Designing a minibinder against a C-type lysozyme inhibitor domain-containing protein

The target is a C-type lysozyme inhibitor domain-containing protein from Nitratireductor arenosus.

Target sequence: MADGSGADAGRASAPRGKATYRCDDGARMAVENRGASVIVTVDDSAPIILPASPADSRIRYGAPPYALLLDRNEALLMKSGAAPNTCRR

Starting minibinder: MSELEKAVDELEKILSKYAKQMEESKEKFEEFMEKVLKVKSLKEFEKIYKDGLKEMTKFLLEVDVPSSDIYKIRDLFREIRENFLKENQ

All structures and binding effects here are model predictions, and experiments might show something different.

Round 1. The first substitution is p.Arg81Lys, in helix 4 of the binder. The starting design, our initial template, has no reliably modelled position on the target, so its residues have no assignable contacts. Against the template, p.Arg81Lys likely ties on binding. Lys81 forms no lasting contact, which may explain why exchanging one positive side chain for another matters little. The template stays.

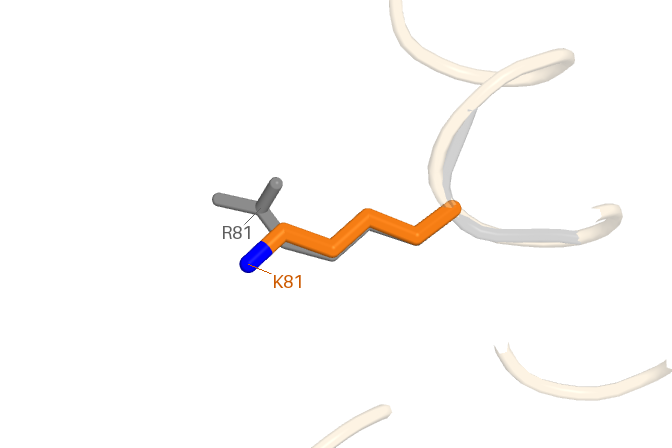
Close-up of p.Arg81Lys, with the old side chain gray and the new one orange; target residues, blue in these views, are too distant to appear here. Here and below, any dashes link polar atoms that lie close in one sampled model; some don't hold up in repeat predictions, and the text doesn't count them.

Round 2. Next is p.Ile70Leu, also in helix 4, where the isoleucine has no established partner. This binder should bind about as avidly as the template. Leu70 rests against the target's Arg60 and Leu69, but the two isomers are similar in size and hydrophobicity, so there is probably little to gain. Ile70 stays.

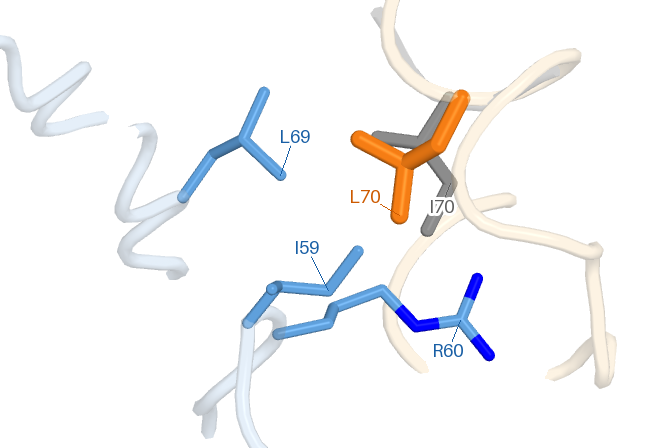
The p.Ile70Leu site with target residues Ile59, Arg60 and Leu69.

Round 3. The substitution p.Arg74Ile replaces a charged helix 4 residue, its contacts unknown, with a branched hydrocarbon. In terms of binding, it presumably leaves the binder on par with the template. The complex remains too uncertain to interpret, and the substitution is dropped.

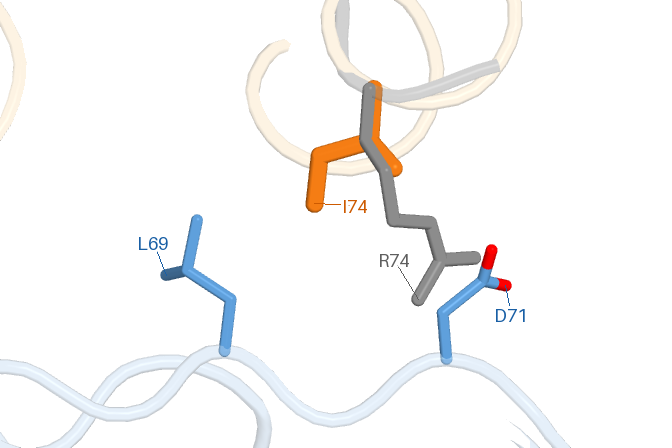
The p.Arg74Ile site with the target's Leu69 and Asp71.

Round 4. Near the start of helix 4, p.Ser67Asp puts a negative charge in place of a serine with no defined contacts. It is predicted to render the binder neither more nor less potent at binding. Aspartate often suits the first turn of a helix, but here the binder still finds no dependable placement. Ser67 stays.

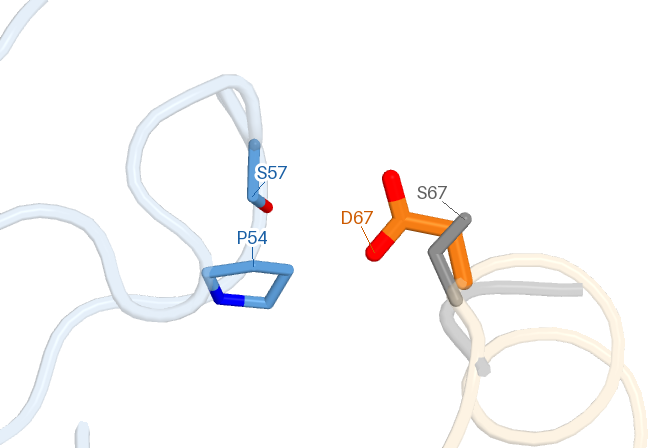
The p.Ser67Asp site with the target's Pro54 and Ser57.

Round 5. In helix 3, p.Leu61Lys exchanges a leucine of unknown contacts for a long, positive side chain. With this variant, the binder is expected to bind the target more loosely. The model offers no trustworthy arrangement, so we can only suspect that the position prefers a nonpolar residue. Leu61 stays.

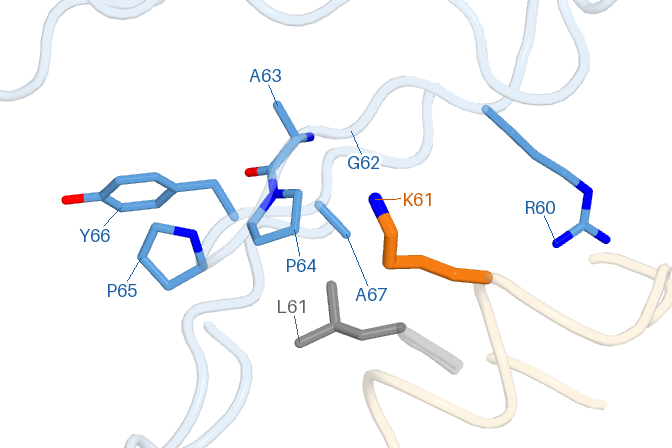
The p.Leu61Lys site with target residues including Arg60, Gly62, Pro64 and Ala67.

Round 6. The substitution p.Asp64Leu removes a charge from the binder loop between helices 3 and 4, where the aspartate has no known partner. With it, the binder is predicted to grip the target about the same. Leu64 lies against the target's Pro54 and Arg60, apparently too small a foothold to help. It is not kept.

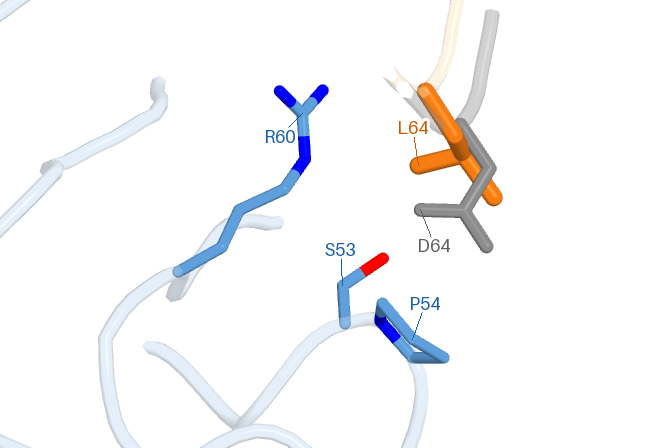
The p.Asp64Leu site with the target's Ser53, Pro54 and Arg60.

Round 7. Back in helix 3, p.Lys54Arg preserves the charge of a lysine whose contacts are undetermined. Against the template, it likely ties on binding. Arg54 only grazes the target's Ser80 and Gly81, so its larger charged group seems to find little use. Lys54 stays.

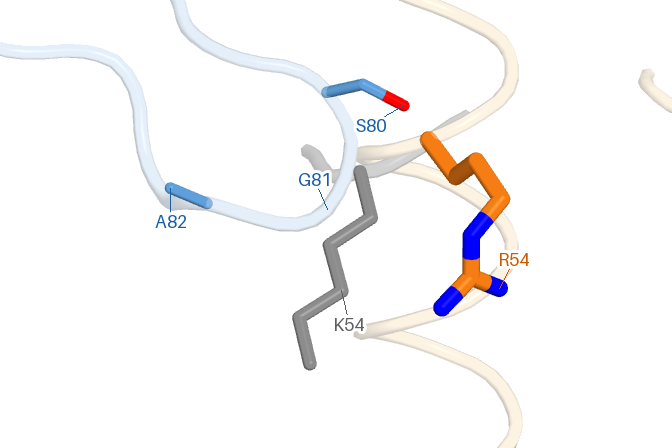
The p.Lys54Arg site with the target's Ser80, Gly81 and Ala82.

Round 8. With p.Ile70Arg, the helix 4 isoleucine, still without assigned contacts, becomes a charged residue. This binder should bind less avidly than the template, and it is rejected. No reliable complex emerges, but since leucine is tolerated here, the loss of hydrophobic character is a plausible cause.

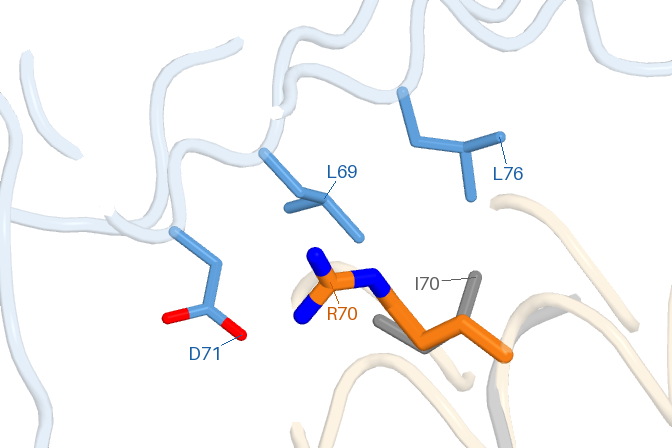
The p.Ile70Arg site with the target's Leu69, Asp71 and Leu76.

Round 9. The substitution p.Val63Asp makes a loop valine with no established contacts acidic. For binding, it presumably puts the binder on par with the template. Asp63 brushes the target's Ser53 and Arg60 without forming a salt bridge, a reminder that nearby opposite charges need not pair. Val63 stays.

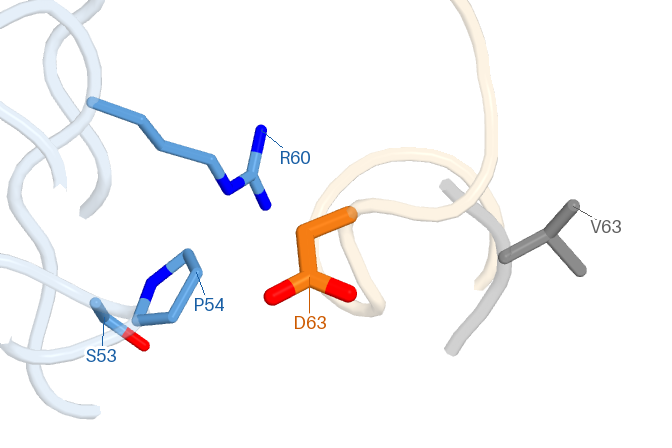
The p.Val63Asp site with the target's Ser53, Pro54 and Arg60.

Round 10. Next, p.Leu61Gln places a neutral polar residue in helix 3, where the leucine's partners remain unknown. It is predicted to render the binder less potent at binding. The placement is again uncertain. Since lysine and glutamine both fall short, losing the leucine probably matters more than adding a charge. The template stands.

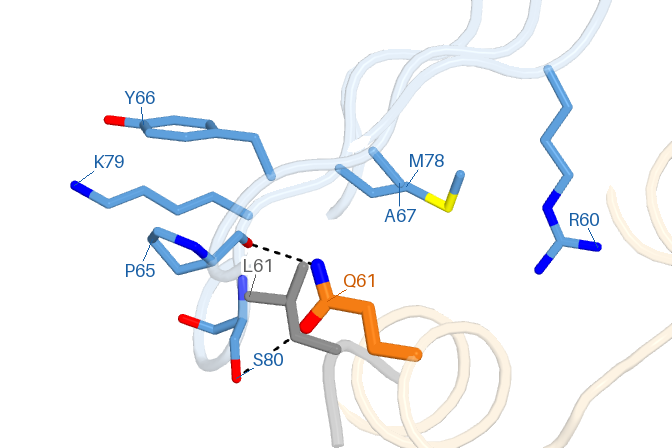
The p.Leu61Gln site with target residues including Arg60, Ala67 and Met78.

Round 11. In helix 4, p.Arg74Gln trades the arginine, which has no assigned partner, for a shorter amide. With this variant, the binder is expected to bind more loosely, so Arg74 stays. There are no dependable contacts to explain this, and lost charge alone cannot, because isoleucine is tolerated here.

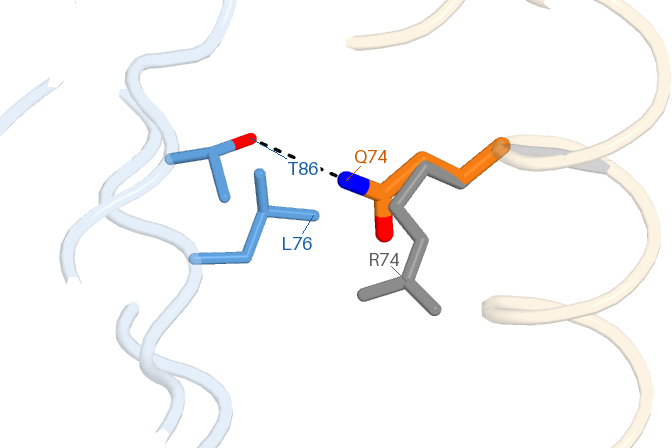
The p.Arg74Gln site with the target's Leu76 and Thr86.

Round 12. The substitution p.Asp64Gln neutralizes the loop aspartate, whose contacts are still undefined, while keeping it polar. With it, the binder should grip the target about the same. Gln64 leans on the target's Arg60. As with leucine, that contact appears insufficient to improve the design, and Asp64 stays.

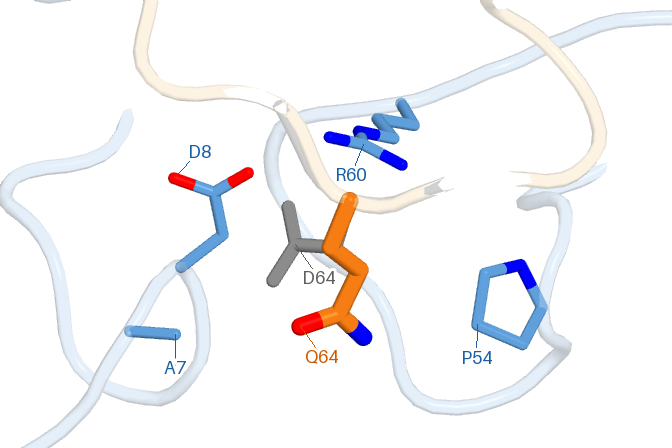
The p.Asp64Gln site with the target's Ala7, Asp8, Pro54 and Arg60.

Round 13. With p.Ile70Lys, an amine-tipped chain replaces the helix 4 isoleucine, which still has no known partner. Against the template, it likely loses on binding and is discarded. No firm binding arrangement appears, but the agreement with arginine suggests that positive side chains suit this position poorly.

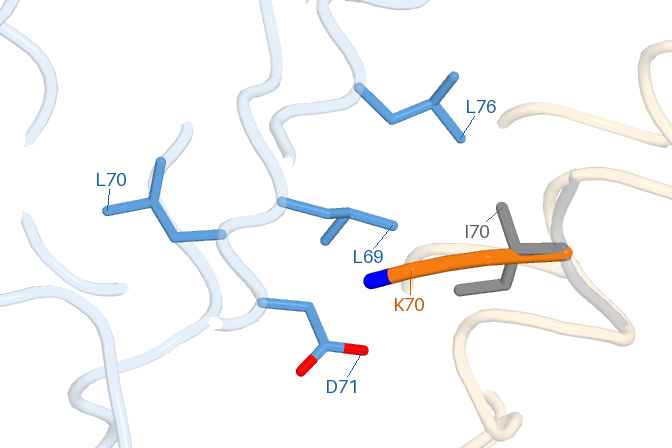
The p.Ile70Lys site with the target's Leu69, Leu70, Asp71 and Leu76.

Round 14. The substitution p.Lys54His puts a mostly neutral ring in helix 3, in place of a lysine with no assigned contacts. This binder should bind as avidly as the template. The complex stays unresolved, and neither replacement tried here gives a reason to change Lys54.

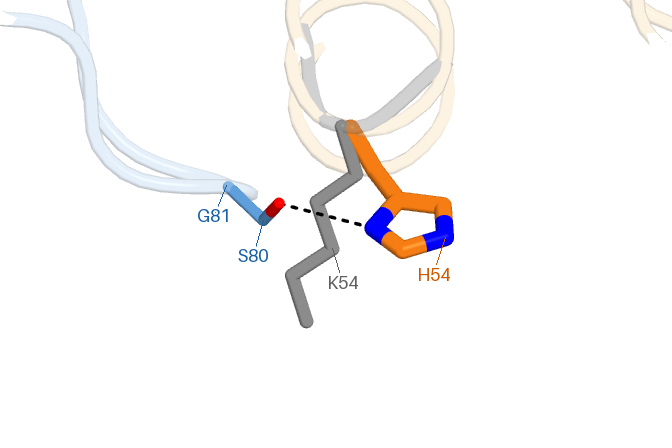
The p.Lys54His site with the target's Ser80 and Gly81.

Round 15. Also in helix 3, p.Leu60Met exchanges a branched leucine of unknown contacts for an unbranched, flexible side chain. In terms of binding, it presumably makes the binder far superior to the template. The binder now has a well-defined position. Met60 makes a backbone hydrogen bond to the target's Arg60 and settles onto Ala67, Leu68, Leu69 and Met78, a hydrophobic patch on the target's strands. Leucine is nonpolar too, so the gain probably comes from reach and shape. This variant becomes the template.

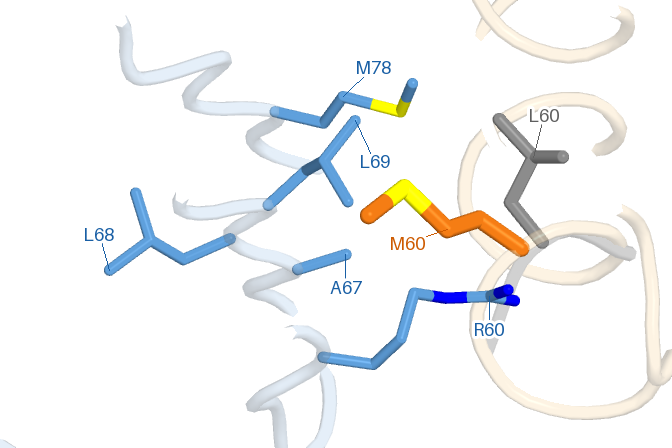
The p.Leu60Met site with the target's Arg60, Ala67, Leu68, Leu69 and Met78.

Round 16. The substitution p.Tyr71Leu alters a helix 4 tyrosine that lies against the target's Leu69 and Leu76 and hydrogen-bonds to its Asp71. It is predicted to render the binder much less potent at binding. Leu71 touches Leu69 and Asp71 but loses Leu76 and the hydrogen bond. The binder also shifts: its Leu53, Ser67 and Ile70 gain contacts with the target's Pro84, Ile59 and Leu69, respectively, while its Lys50 leaves Gly81 and its Leu53 leaves Gly81 and Ala82. Tyrosine's ring and hydroxyl seem well matched to a spot where hydrophobic surface meets an acidic edge. Tyr71 stays.

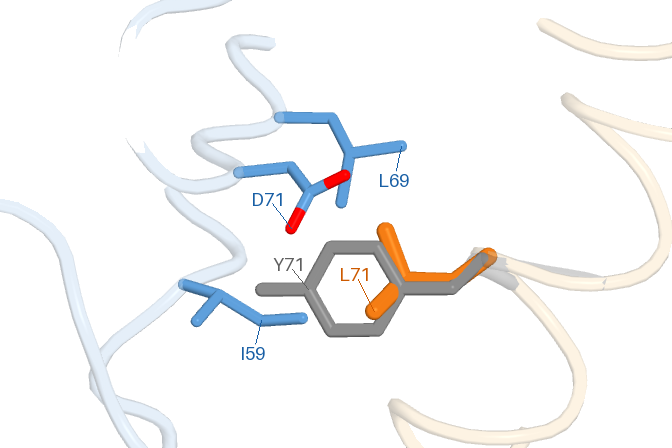
The p.Tyr71Leu site with the target's Ile59, Leu69 and Asp71.

Round 17. With p.Met60Phe, an aromatic ring replaces the helix 3 methionine that covers the target's Ala67, Leu68, Leu69 and Met78. With this variant, the binder is expected to bind more tightly. Phe60 keeps the backbone hydrogen bond to the target's Arg60 and now nestles against that residue as well as Ala67, Leu69 and Met78. The binder's Asp64 also gains a salt bridge to Arg60. A broad, flat ring plausibly covers this patch better than either methionine or leucine. The variant, carrying Phe60, is the new template.

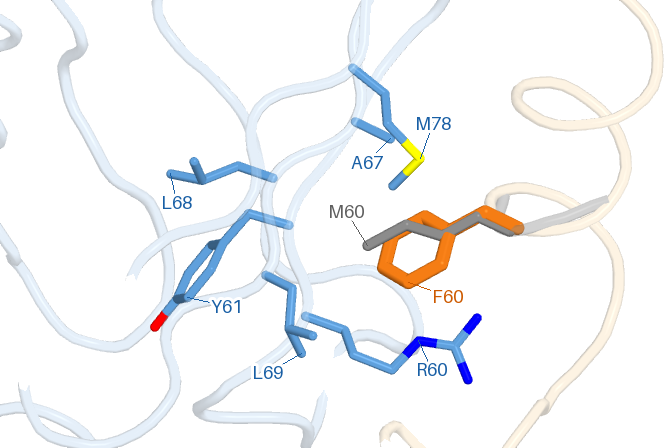
The p.Met60Phe site with target residues including Arg60, Ala67, Leu69 and Met78.

Round 18. Just before helix 4, p.Pro66Ser replaces a loop proline that touches the target's Ala7. With it, the binder is predicted to grip the target better. Ser66 has no persistent target contact. Elsewhere, the binder's Tyr71 picks up contact with Leu76, and its Leu61 loses contact with Ala63. These small changes do not clearly explain the gain; serine may relax the loop or cap the start of the helix. The template now carries Phe60 and Ser66.

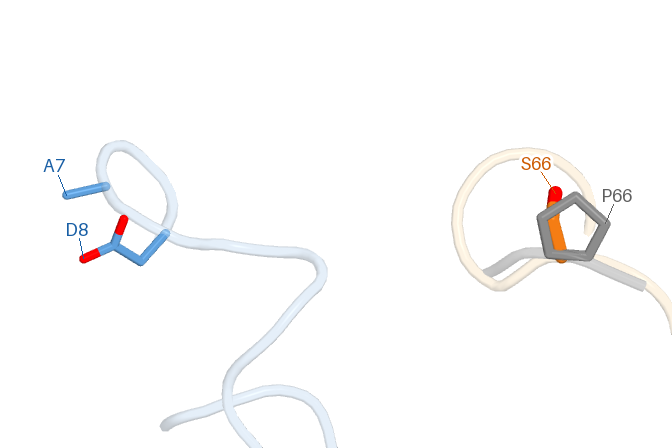
The p.Pro66Ser site with the target's Ala7 and Asp8.

Round 19. The substitution p.Ile70Phe enlarges a helix 4 residue that only skims the target's Leu69. Against the template, it likely loses on binding. Phe70 reaches the target's Leu76 and Met78, but the binder shifts. In helix 3, Lys54 gains the target's Ala82 and Thr57 gains Met78 and Lys79, while Lys50 and Leu53 give up the same contacts as in round 16. The bulky ring probably pushes the binder out of a better fit, so new contacts need not mean a better design. Ile70 stays.

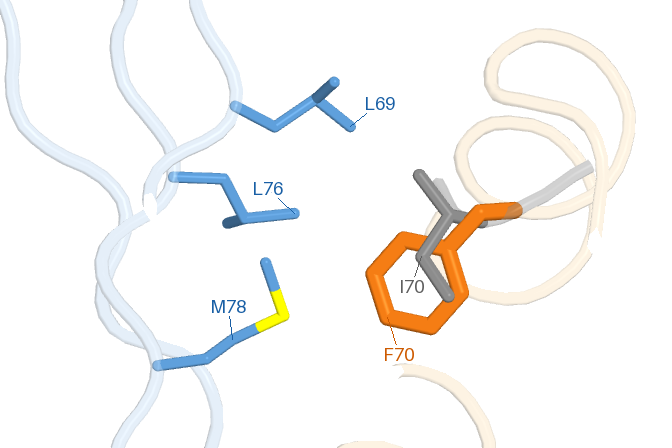
The p.Ile70Phe site with the target's Leu69, Leu76 and Met78.

The best design overall is that of round 18. It differs from the start by p.Leu60Phe and p.Pro66Ser, has a confidently modelled interface and is predicted to bind far better.

Final minibinder: MSELEKAVDELEKILSKYAKQMEESKEKFEEFMEKVLKVKSLKEFEKIYKDGLKEMTKFFLEVDVSSSDIYKIRDLFREIRENFLKENQ

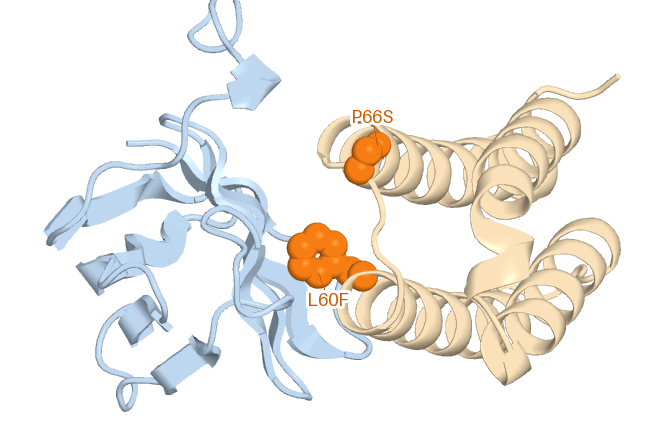
The whole final complex, with the target pale blue, the binder pale orange and the side chains that differ from the start as orange spheres.

What does this target want? The predictions favor, above all, a large hydrophobic side chain at binder position 60, over the target's Ala67, Leu68, Leu69 and Met78, with phenylalanine ahead of methionine and methionine well ahead of leucine. They also favor tyrosine at binder position 71, which in the final model covers the target's Leu69 and Leu76 and hydrogen-bonds to Glu74.

The target's Arg60 is the polar hub. It makes backbone hydrogen bonds with the binder's Phe60, Val63 and Val65 and a salt bridge with Asp64, although replacements at 63 and 64 make little difference in the early, poorly placed design. The binder's Leu61 meets the target's Gly62, Pro64 and Ala67, and its Arg74 touches Pro84 and hydrogen-bonds to Thr86. Binder residues Lys50, Leu53, Lys54, Met56 and Thr57 line the target's stretch from Ser80 to Pro84.

The models further favor leucine at binder position 61, serine over proline at 66 and a medium aliphatic residue at 70. They argue against lysine or glutamine at 61, positive charge or phenylalanine at 70, leucine at 71 and glutamine at 74, though the evidence on 61, 74 and charge at 70 comes from uncertain complexes. Both substitutions that pull the binder's Lys50 and Leu53 off the target's Gly81 weaken predicted binding, so that arrangement appears worth preserving.